# Mutating a minibinder along a strand and helix of SUMO

The binder covered a patch of small ubiquitin-related modifier 2-B (SUMO) where a β-strand runs beside an α-helix. Nonpolar side chains lay between the two, bordered by several lysines, an arginine and a glutamate.

Target sequence: MADDKPKEGVKTENNDHINLKVAGQDGSVVQFKIKRHTPLNKLMKAYCERQGLSMRQIRFRFDGQPINETDTPAQLEMEDEDTIDVFQQQTGGSY

Starting minibinder, 93 residues: SDSYLEGYSEEARRIAREGAREFEELKRRGELTRENLDAFFARRGEAMARALDENGQFQFFMYMADDVSDEEFDLALRAFFKHMRENRARLRQ

Backbone model:
């Protein structure tokens, strides 16, 4: 059966998905499978909704660095099965 | 491919593919409104909850909605979790 016709000049990147783990300090892990070019704010929003948290309550870090909302897995050079760490953010003058 | 559901039954993957086709049609027609997303997840969510655990339902959601606009994603995310939780309560009783 030869019914496939690849398009000329088709880019082969950007449709690949990557598996990421989001690790809370309570030992919980939530897995995400997203495209490498998807802005990580979607992952962060979905995590917060799933865990019942507000984006203002927590910070996301990869390799110890804060993740900005528009960063993508490709931009941060994330690899399959990499881990994003979640940390509690202090507010209101807490010690 | 539907590799994001690797390890799930063919029945579960079939149900997910059918839901994805409907979601893509709403997306293509510019109809990812609050009302349509609520109706979509209400109609599809029970079958998904019977066929997939919550992680599988979540993987389906992320796979389908990761390329929509930020506003559409927010609406879809809220509708998805609302109906997933309601279906969980119904099926456990």

Every structure here was predicted and every binding outcome inferred from those predictions, with nothing measured.

At the start, binder helix 3 set Phe58 and Met62 against the target's Phe32 and Ala46. In the following loop, Asp66 reached target Lys35, Thr38 and Lys42, and helix 4 laid Phe73, Leu77 and Phe81 along the target helix. Each candidate was made from the template, meaning the best design so far, and all mutations were in the binder.

## Helices 3 and 4 against the target

The first candidate, A65W/L77R/F81Q, was predicted to bind far worse than the starting template. Binder Leu77 had rested on target Lys45, Ala46 and Glu49, and Phe81 on Glu49 and Arg50, while Ala65 only grazed Lys42. No reliable pose emerged. Making two nonpolar contacts polar was a plausible cause, though the bulky tryptophan may have contributed.

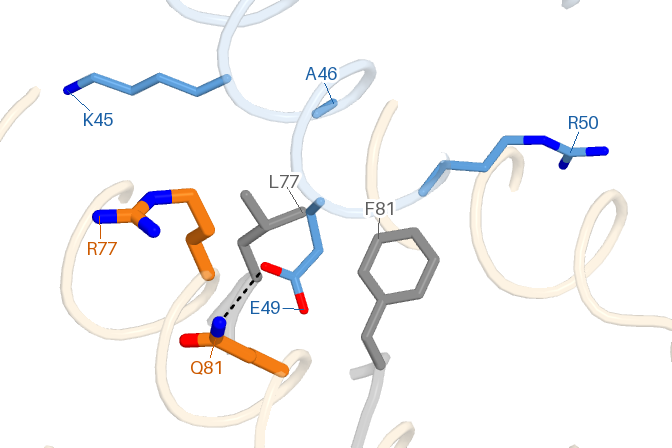
L77R/F81Q beside target Lys45, Ala46, Glu49 and Arg50, with old side chains gray, new ones orange and target residues blue. Here and below, any dashes link polar atoms that lie close in one sampled model; the discussion ignores those that don't recur across predictions.

F58Q/L77R/F81L was also expected to reduce affinity greatly. It altered the same two helix 4 positions and removed the binder's Phe58 ring from target Phe32, Ala46 and Arg50. The binder could not be placed with confidence, and no single mutation could be blamed.

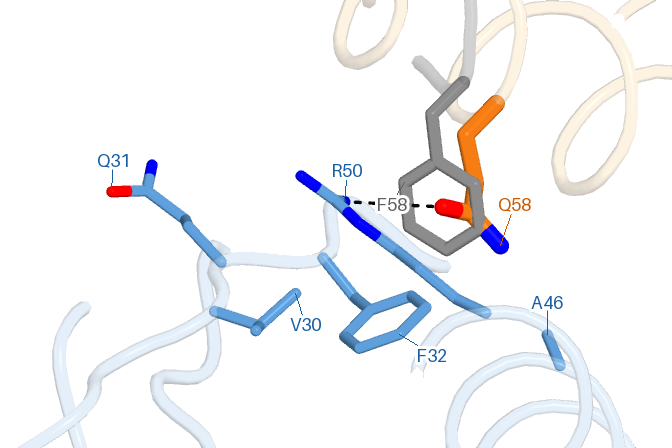
F58Q near target Phe32, Ala46 and Arg50.

With N55Y, in helix 3, the candidate was predicted to bind worse. Binder Asn55 had hardly reached target Arg50, whereas the tyrosine hydrogen-bonded to target Asn19 and leaned on Gln31. However, binder Gln59 lost its hydrogen bond to the Gln31 backbone, and Met62 traded target Phe32 for Lys42. The new contacts apparently failed to repay the rearrangement.

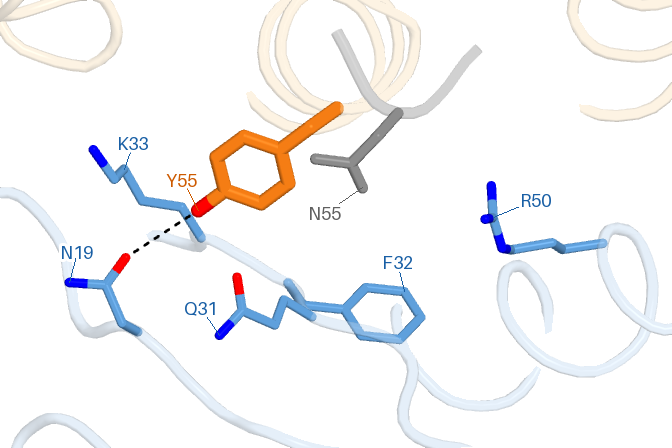
N55Y among target Asn19, Gln31 and Arg50.

L77A was expected to reduce affinity sharply. Where leucine had covered target Lys45, Ala46 and Glu49, alanine only brushed Glu49. The binder also lost the Asp66 hydrogen bond and Asp67 salt bridge to target Lys35, and the Arg85 salt bridge to Glu49, suggesting that leucine helped seat the wider interface.

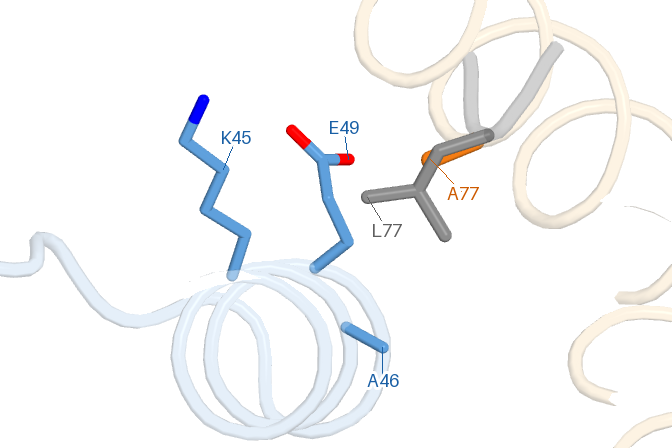
L77A facing target Lys45, Ala46 and Glu49.

## The N-terminal loop and the face of helix 4

Y4L left predicted binding about the same, and the template was kept. Tyr4, in the binder's N-terminal loop, had lain against target Lys33, while leucine found no lasting partner. That contact seemed to contribute little.

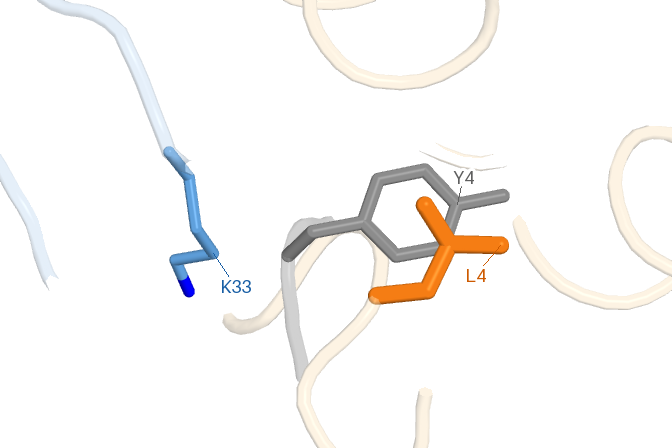
Y4L next to target Lys33.

The F73V candidate was predicted to bind far worse. Binder Phe73 had lain across target Lys42 and Lys45, and with valine no dependable pose was found. Lysine offers a hydrocarbon stem beneath its charged tip, and a short, branched valine probably could not cover those stems as the ring had.

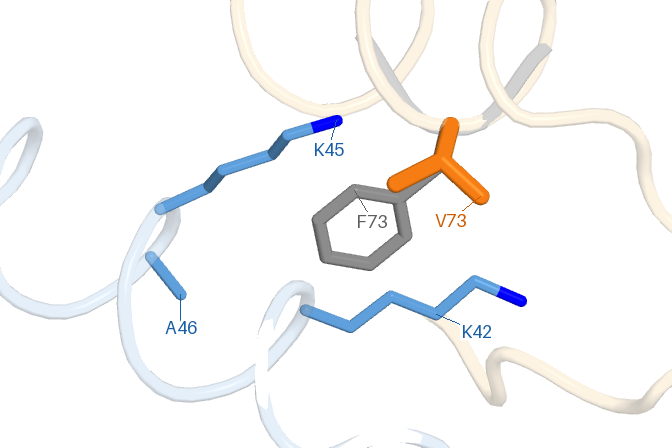
F73V, laid onto the template's pose, with target Lys42, Lys45 and Ala46.

Enlarging a helix 4 side chain with L77W was expected to reduce affinity severely. The leucine's fit against target Lys45, Ala46 and Glu49 gave way to an uncertain pose. The indole may have been too large for the space between the helices.

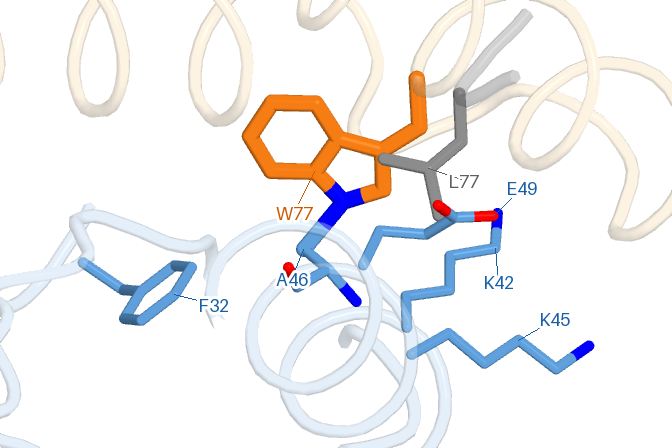
L77W with target Phe32, Lys42, Lys45, Ala46 and Glu49.

L77Y, too, was predicted to bind far worse. Of leucine's target partners, tyrosine kept only Glu49, and binder Arg85 lost its hydrogen bond to that residue's backbone. Together with alanine and tryptophan, this pointed to a site suited to a medium-sized aliphatic side chain.

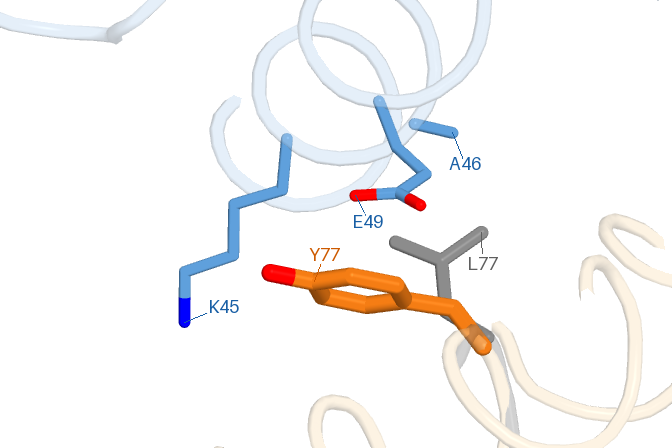
L77Y opposite target Lys45, Ala46 and Glu49.

## Around target Phe32 and Arg50

M48L/F58I/Y63H was predicted to bind better and became the template. In helix 3, Ile58 kept the contacts with target Phe32 and Arg50 but not Ala46, and His63 only skimmed target His17, on which Tyr63 had rested. Position 48, in helix 2, had no steady target contact before or after.

Elsewhere, binder Asp66 gained a salt bridge to target Lys35, Met62 moved from target Phe32 to Lys42, Tyr4 shifted its packing from target Lys33 to His17, and Gln59 lost its bond to the target backbone. The salt bridge may have helped, but the three mutations' effects could not be separated.

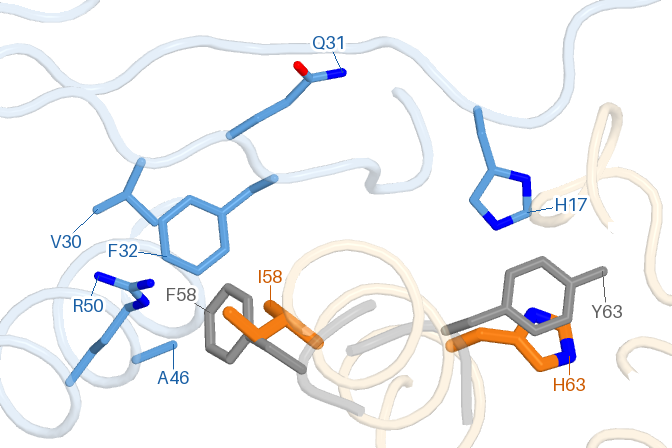
F58I/Y63H near target His17, Phe32, Ala46 and Arg50.

On this new template, F81Y was expected to reduce affinity greatly. Both rings lay against target Glu49 and Arg50, so the contacts did not explain the loss. One possibility was that the added hydroxyl gave up water without finding a partner.

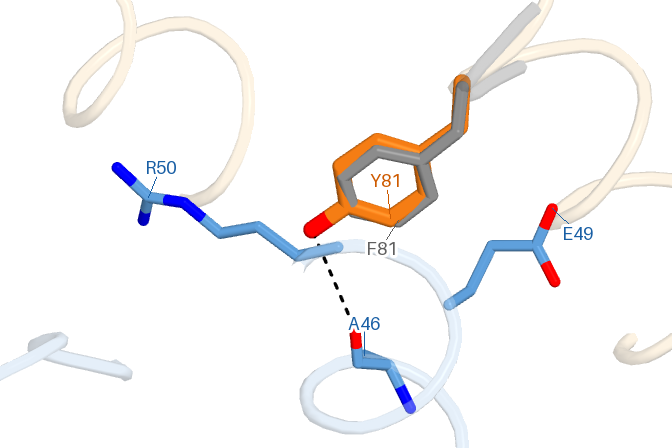
F81Y beside target Ala46, Glu49 and Arg50.

Reversing a helix 3 charge with E54K gave a candidate predicted to bind far worse. Binder Glu54 had formed a salt bridge with target Arg50. Lysine still touched the arginine but brought positive charges together, probably replacing attraction with repulsion.

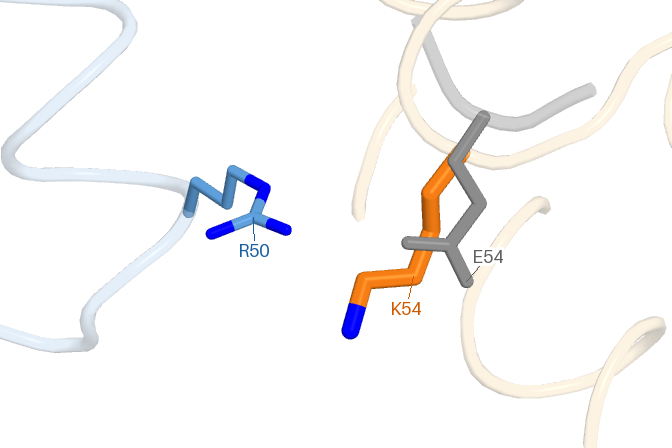
E54K alongside target Arg50.

## The lysines of the target helix and strand

F73E was expected to reduce affinity by a wide margin. Glutamate formed a salt bridge with target Lys42 but lacked the ring's contact with Lys45. Binder Arg85 gained a bond to the target's Glu49 backbone, while Tyr4 left target His17. Complementary charge appeared to be a poor substitute for broad nonpolar packing.

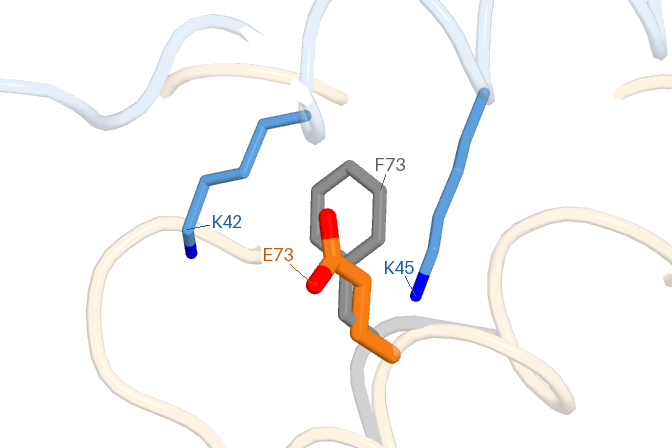
F73E facing target Lys42 and Lys45.

Its neutral counterpart, F73Q, was predicted to bind far worse than the template as well. Glutamine hydrogen-bonded to target Lys42, including its backbone, yet also missed Lys45. Valine, glutamate and glutamine together suggested that a ring spanning both lysines mattered here.

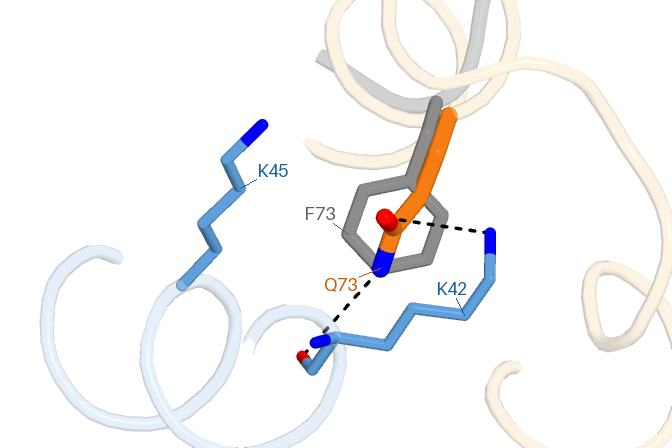
F73Q with target Lys42 and Lys45.

Y4F was expected to leave affinity essentially unchanged and was not carried forward. Binder Tyr4 had touched target His17 and bonded through its own backbone to target Lys33, whereas phenylalanine held no consistent contact. As with leucine, losing this loop position's contacts seemed to cost little.

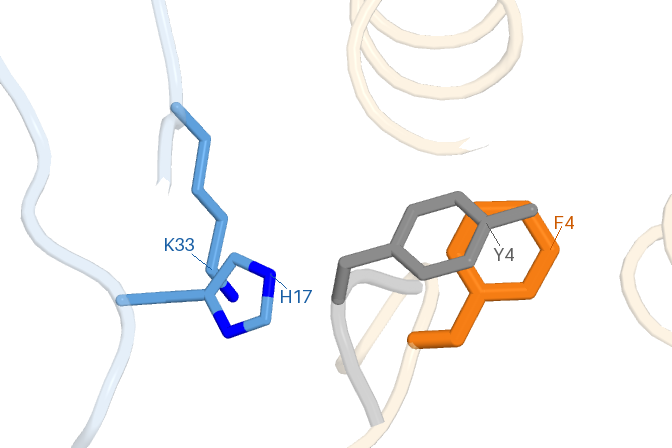
Y4F near target His17 and Lys33.

The Q59M/A65K/D67H candidate was predicted to bind far worse. In the template, Gln59 had leaned on target Lys33, and Ala65 and Asp67 had lightly touched target Lys42. The mutant had no trustworthy pose. Adding a lysine and removing an aspartate may have been unfavorable beside so basic a surface, although no mutation was tested alone.

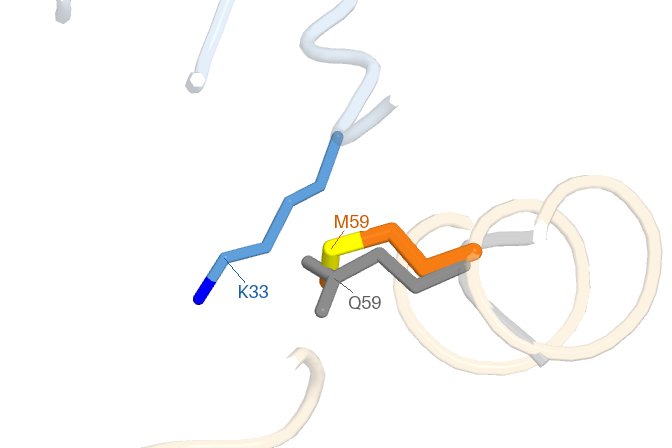
Q59M beside target Lys33.

Q59D was expected to enhance affinity, and it joined the template. Like glutamine, the aspartate in helix 3 lay against target Lys33, but it added a hydrogen bond to that residue's backbone. Binder Arg85 also regained its bond to the target's Glu49 backbone. A short carboxylate plausibly suited the strand because it could accept a backbone hydrogen bond while complementing the nearby positive charge.

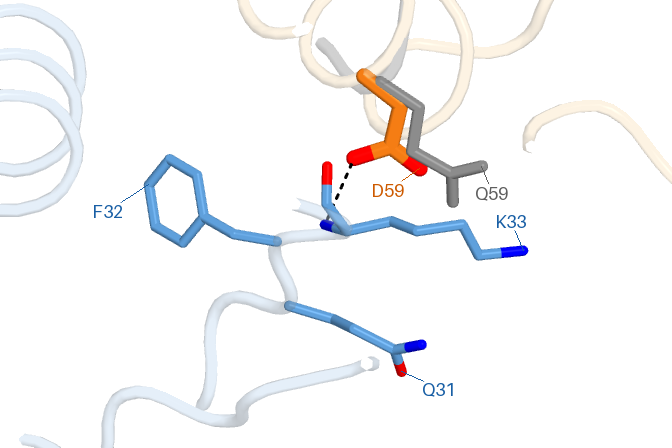
Q59D along target Gln31, Phe32 and Lys33.

## The center and rims of the interface

Against the template now carrying Asp59, S3D/E54A/M62R was predicted to bind far worse. Binder Ser3 had only grazed target His17, but Glu54 had paired with target Arg50, and Met62 had nestled among target Ile34, Lys42 and Ala46. The candidate's placement was unresolved. Both the removed salt bridge and a charge in a largely nonpolar site were credible causes.

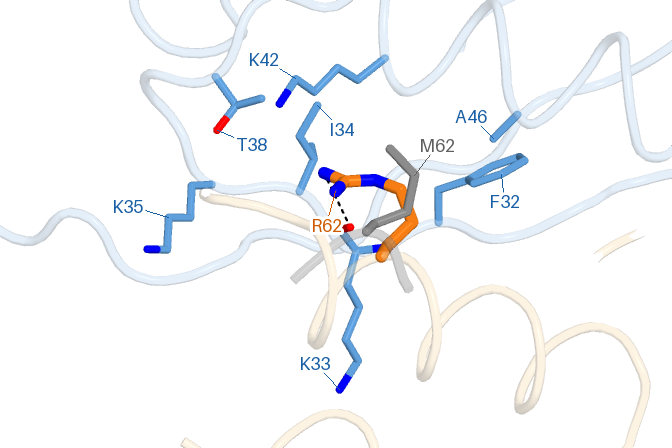
M62R among target Phe32, Ile34, Lys42 and Ala46.

H63L/R78N/R85F was expected to reduce affinity steeply. Binder Leu63 met target His17 more fully than histidine had, and position 78 in helix 4 stayed marginal. Phe85 lay on target Arg50, replacing the arginine's bond to the Glu49 backbone. The pose shifted, and the binder lost its Glu54 salt bridge and the Tyr4 backbone bond to target Lys33. The added nonpolar contacts seemingly did not compensate.

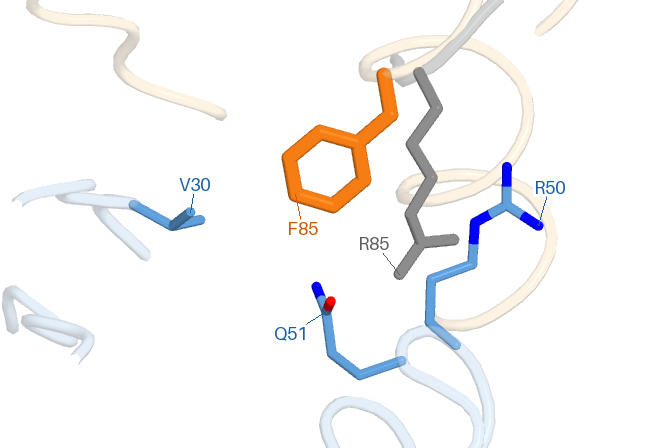
R85F with target Val30, Arg50 and Gln51, the old binder laid onto the new pose.

With Y4W/E54D/L77Y, the binder was predicted to bind far worse. Trp4 kept only the backbone bond to target Lys33, and Asp54 preserved the salt bridge to target Arg50. Tyr77 touched target Lys45 and Glu49 but not Ala46. Binder Met62 also left Ala46 as Phe81 reached it, and Asp66 lost its bond to target Thr38. L77Y was the likeliest cause, given its effect alone on the starting design.

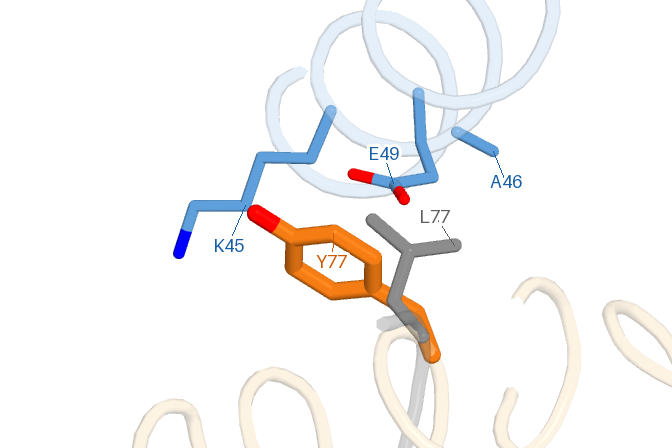
L77Y against target Lys45, Ala46 and Glu49.

## What this surface asked of a binder

The best design carried M48L/F58I/Q59D/Y63H. It had a confidently modelled interface and was predicted to bind far better than the start.

Final sequence: SDSYLEGYSEEARRIAREGAREFEELKRRGELTRENLDAFFARRGEALARALDENGQIDFFMHMADDVSDEEFDLALRAFFKHMRENRARLRQ

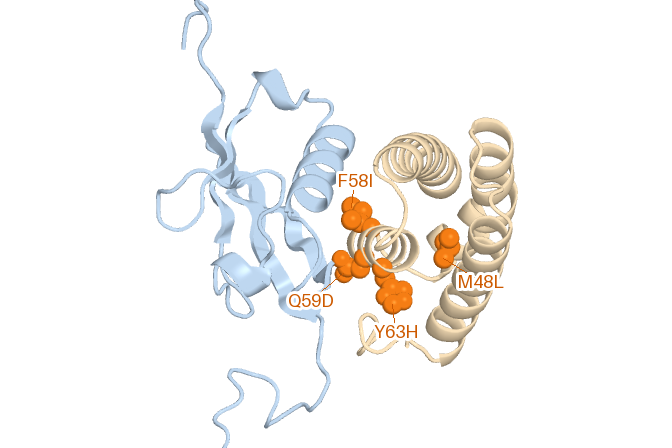
The final complex, with the target pale blue, the binder pale orange and the M48L/F58I/Q59D/Y63H side chains as orange spheres.

The predictions favored a closely fitted nonpolar center. On binder helix 4, that meant phenylalanine at 73 across target Lys42 and Lys45, leucine at 77 over target Ala46, and phenylalanine at 81 against target Glu49 and Arg50. On helix 3, Ile58 and Met62 covered target Phe32 and Ile34, although neither binder position was varied alone.

Around this center, they favored acidic binder residues facing the basic target: Glu54 at Arg50 and Asp59 at the Lys33 backbone. Asp66 at Lys35 and Asp74 at Lys45 fitted the pattern but were never mutated. Binder position 4 tolerated both leucine and phenylalanine.

The predictions argued against a positive charge opposite target Arg50, a tiny or aromatic residue at binder position 77, a ring hydroxyl at 81, and trading the ring at 73 for a smaller or polar side chain, even one that made new hydrogen bonds or a salt bridge.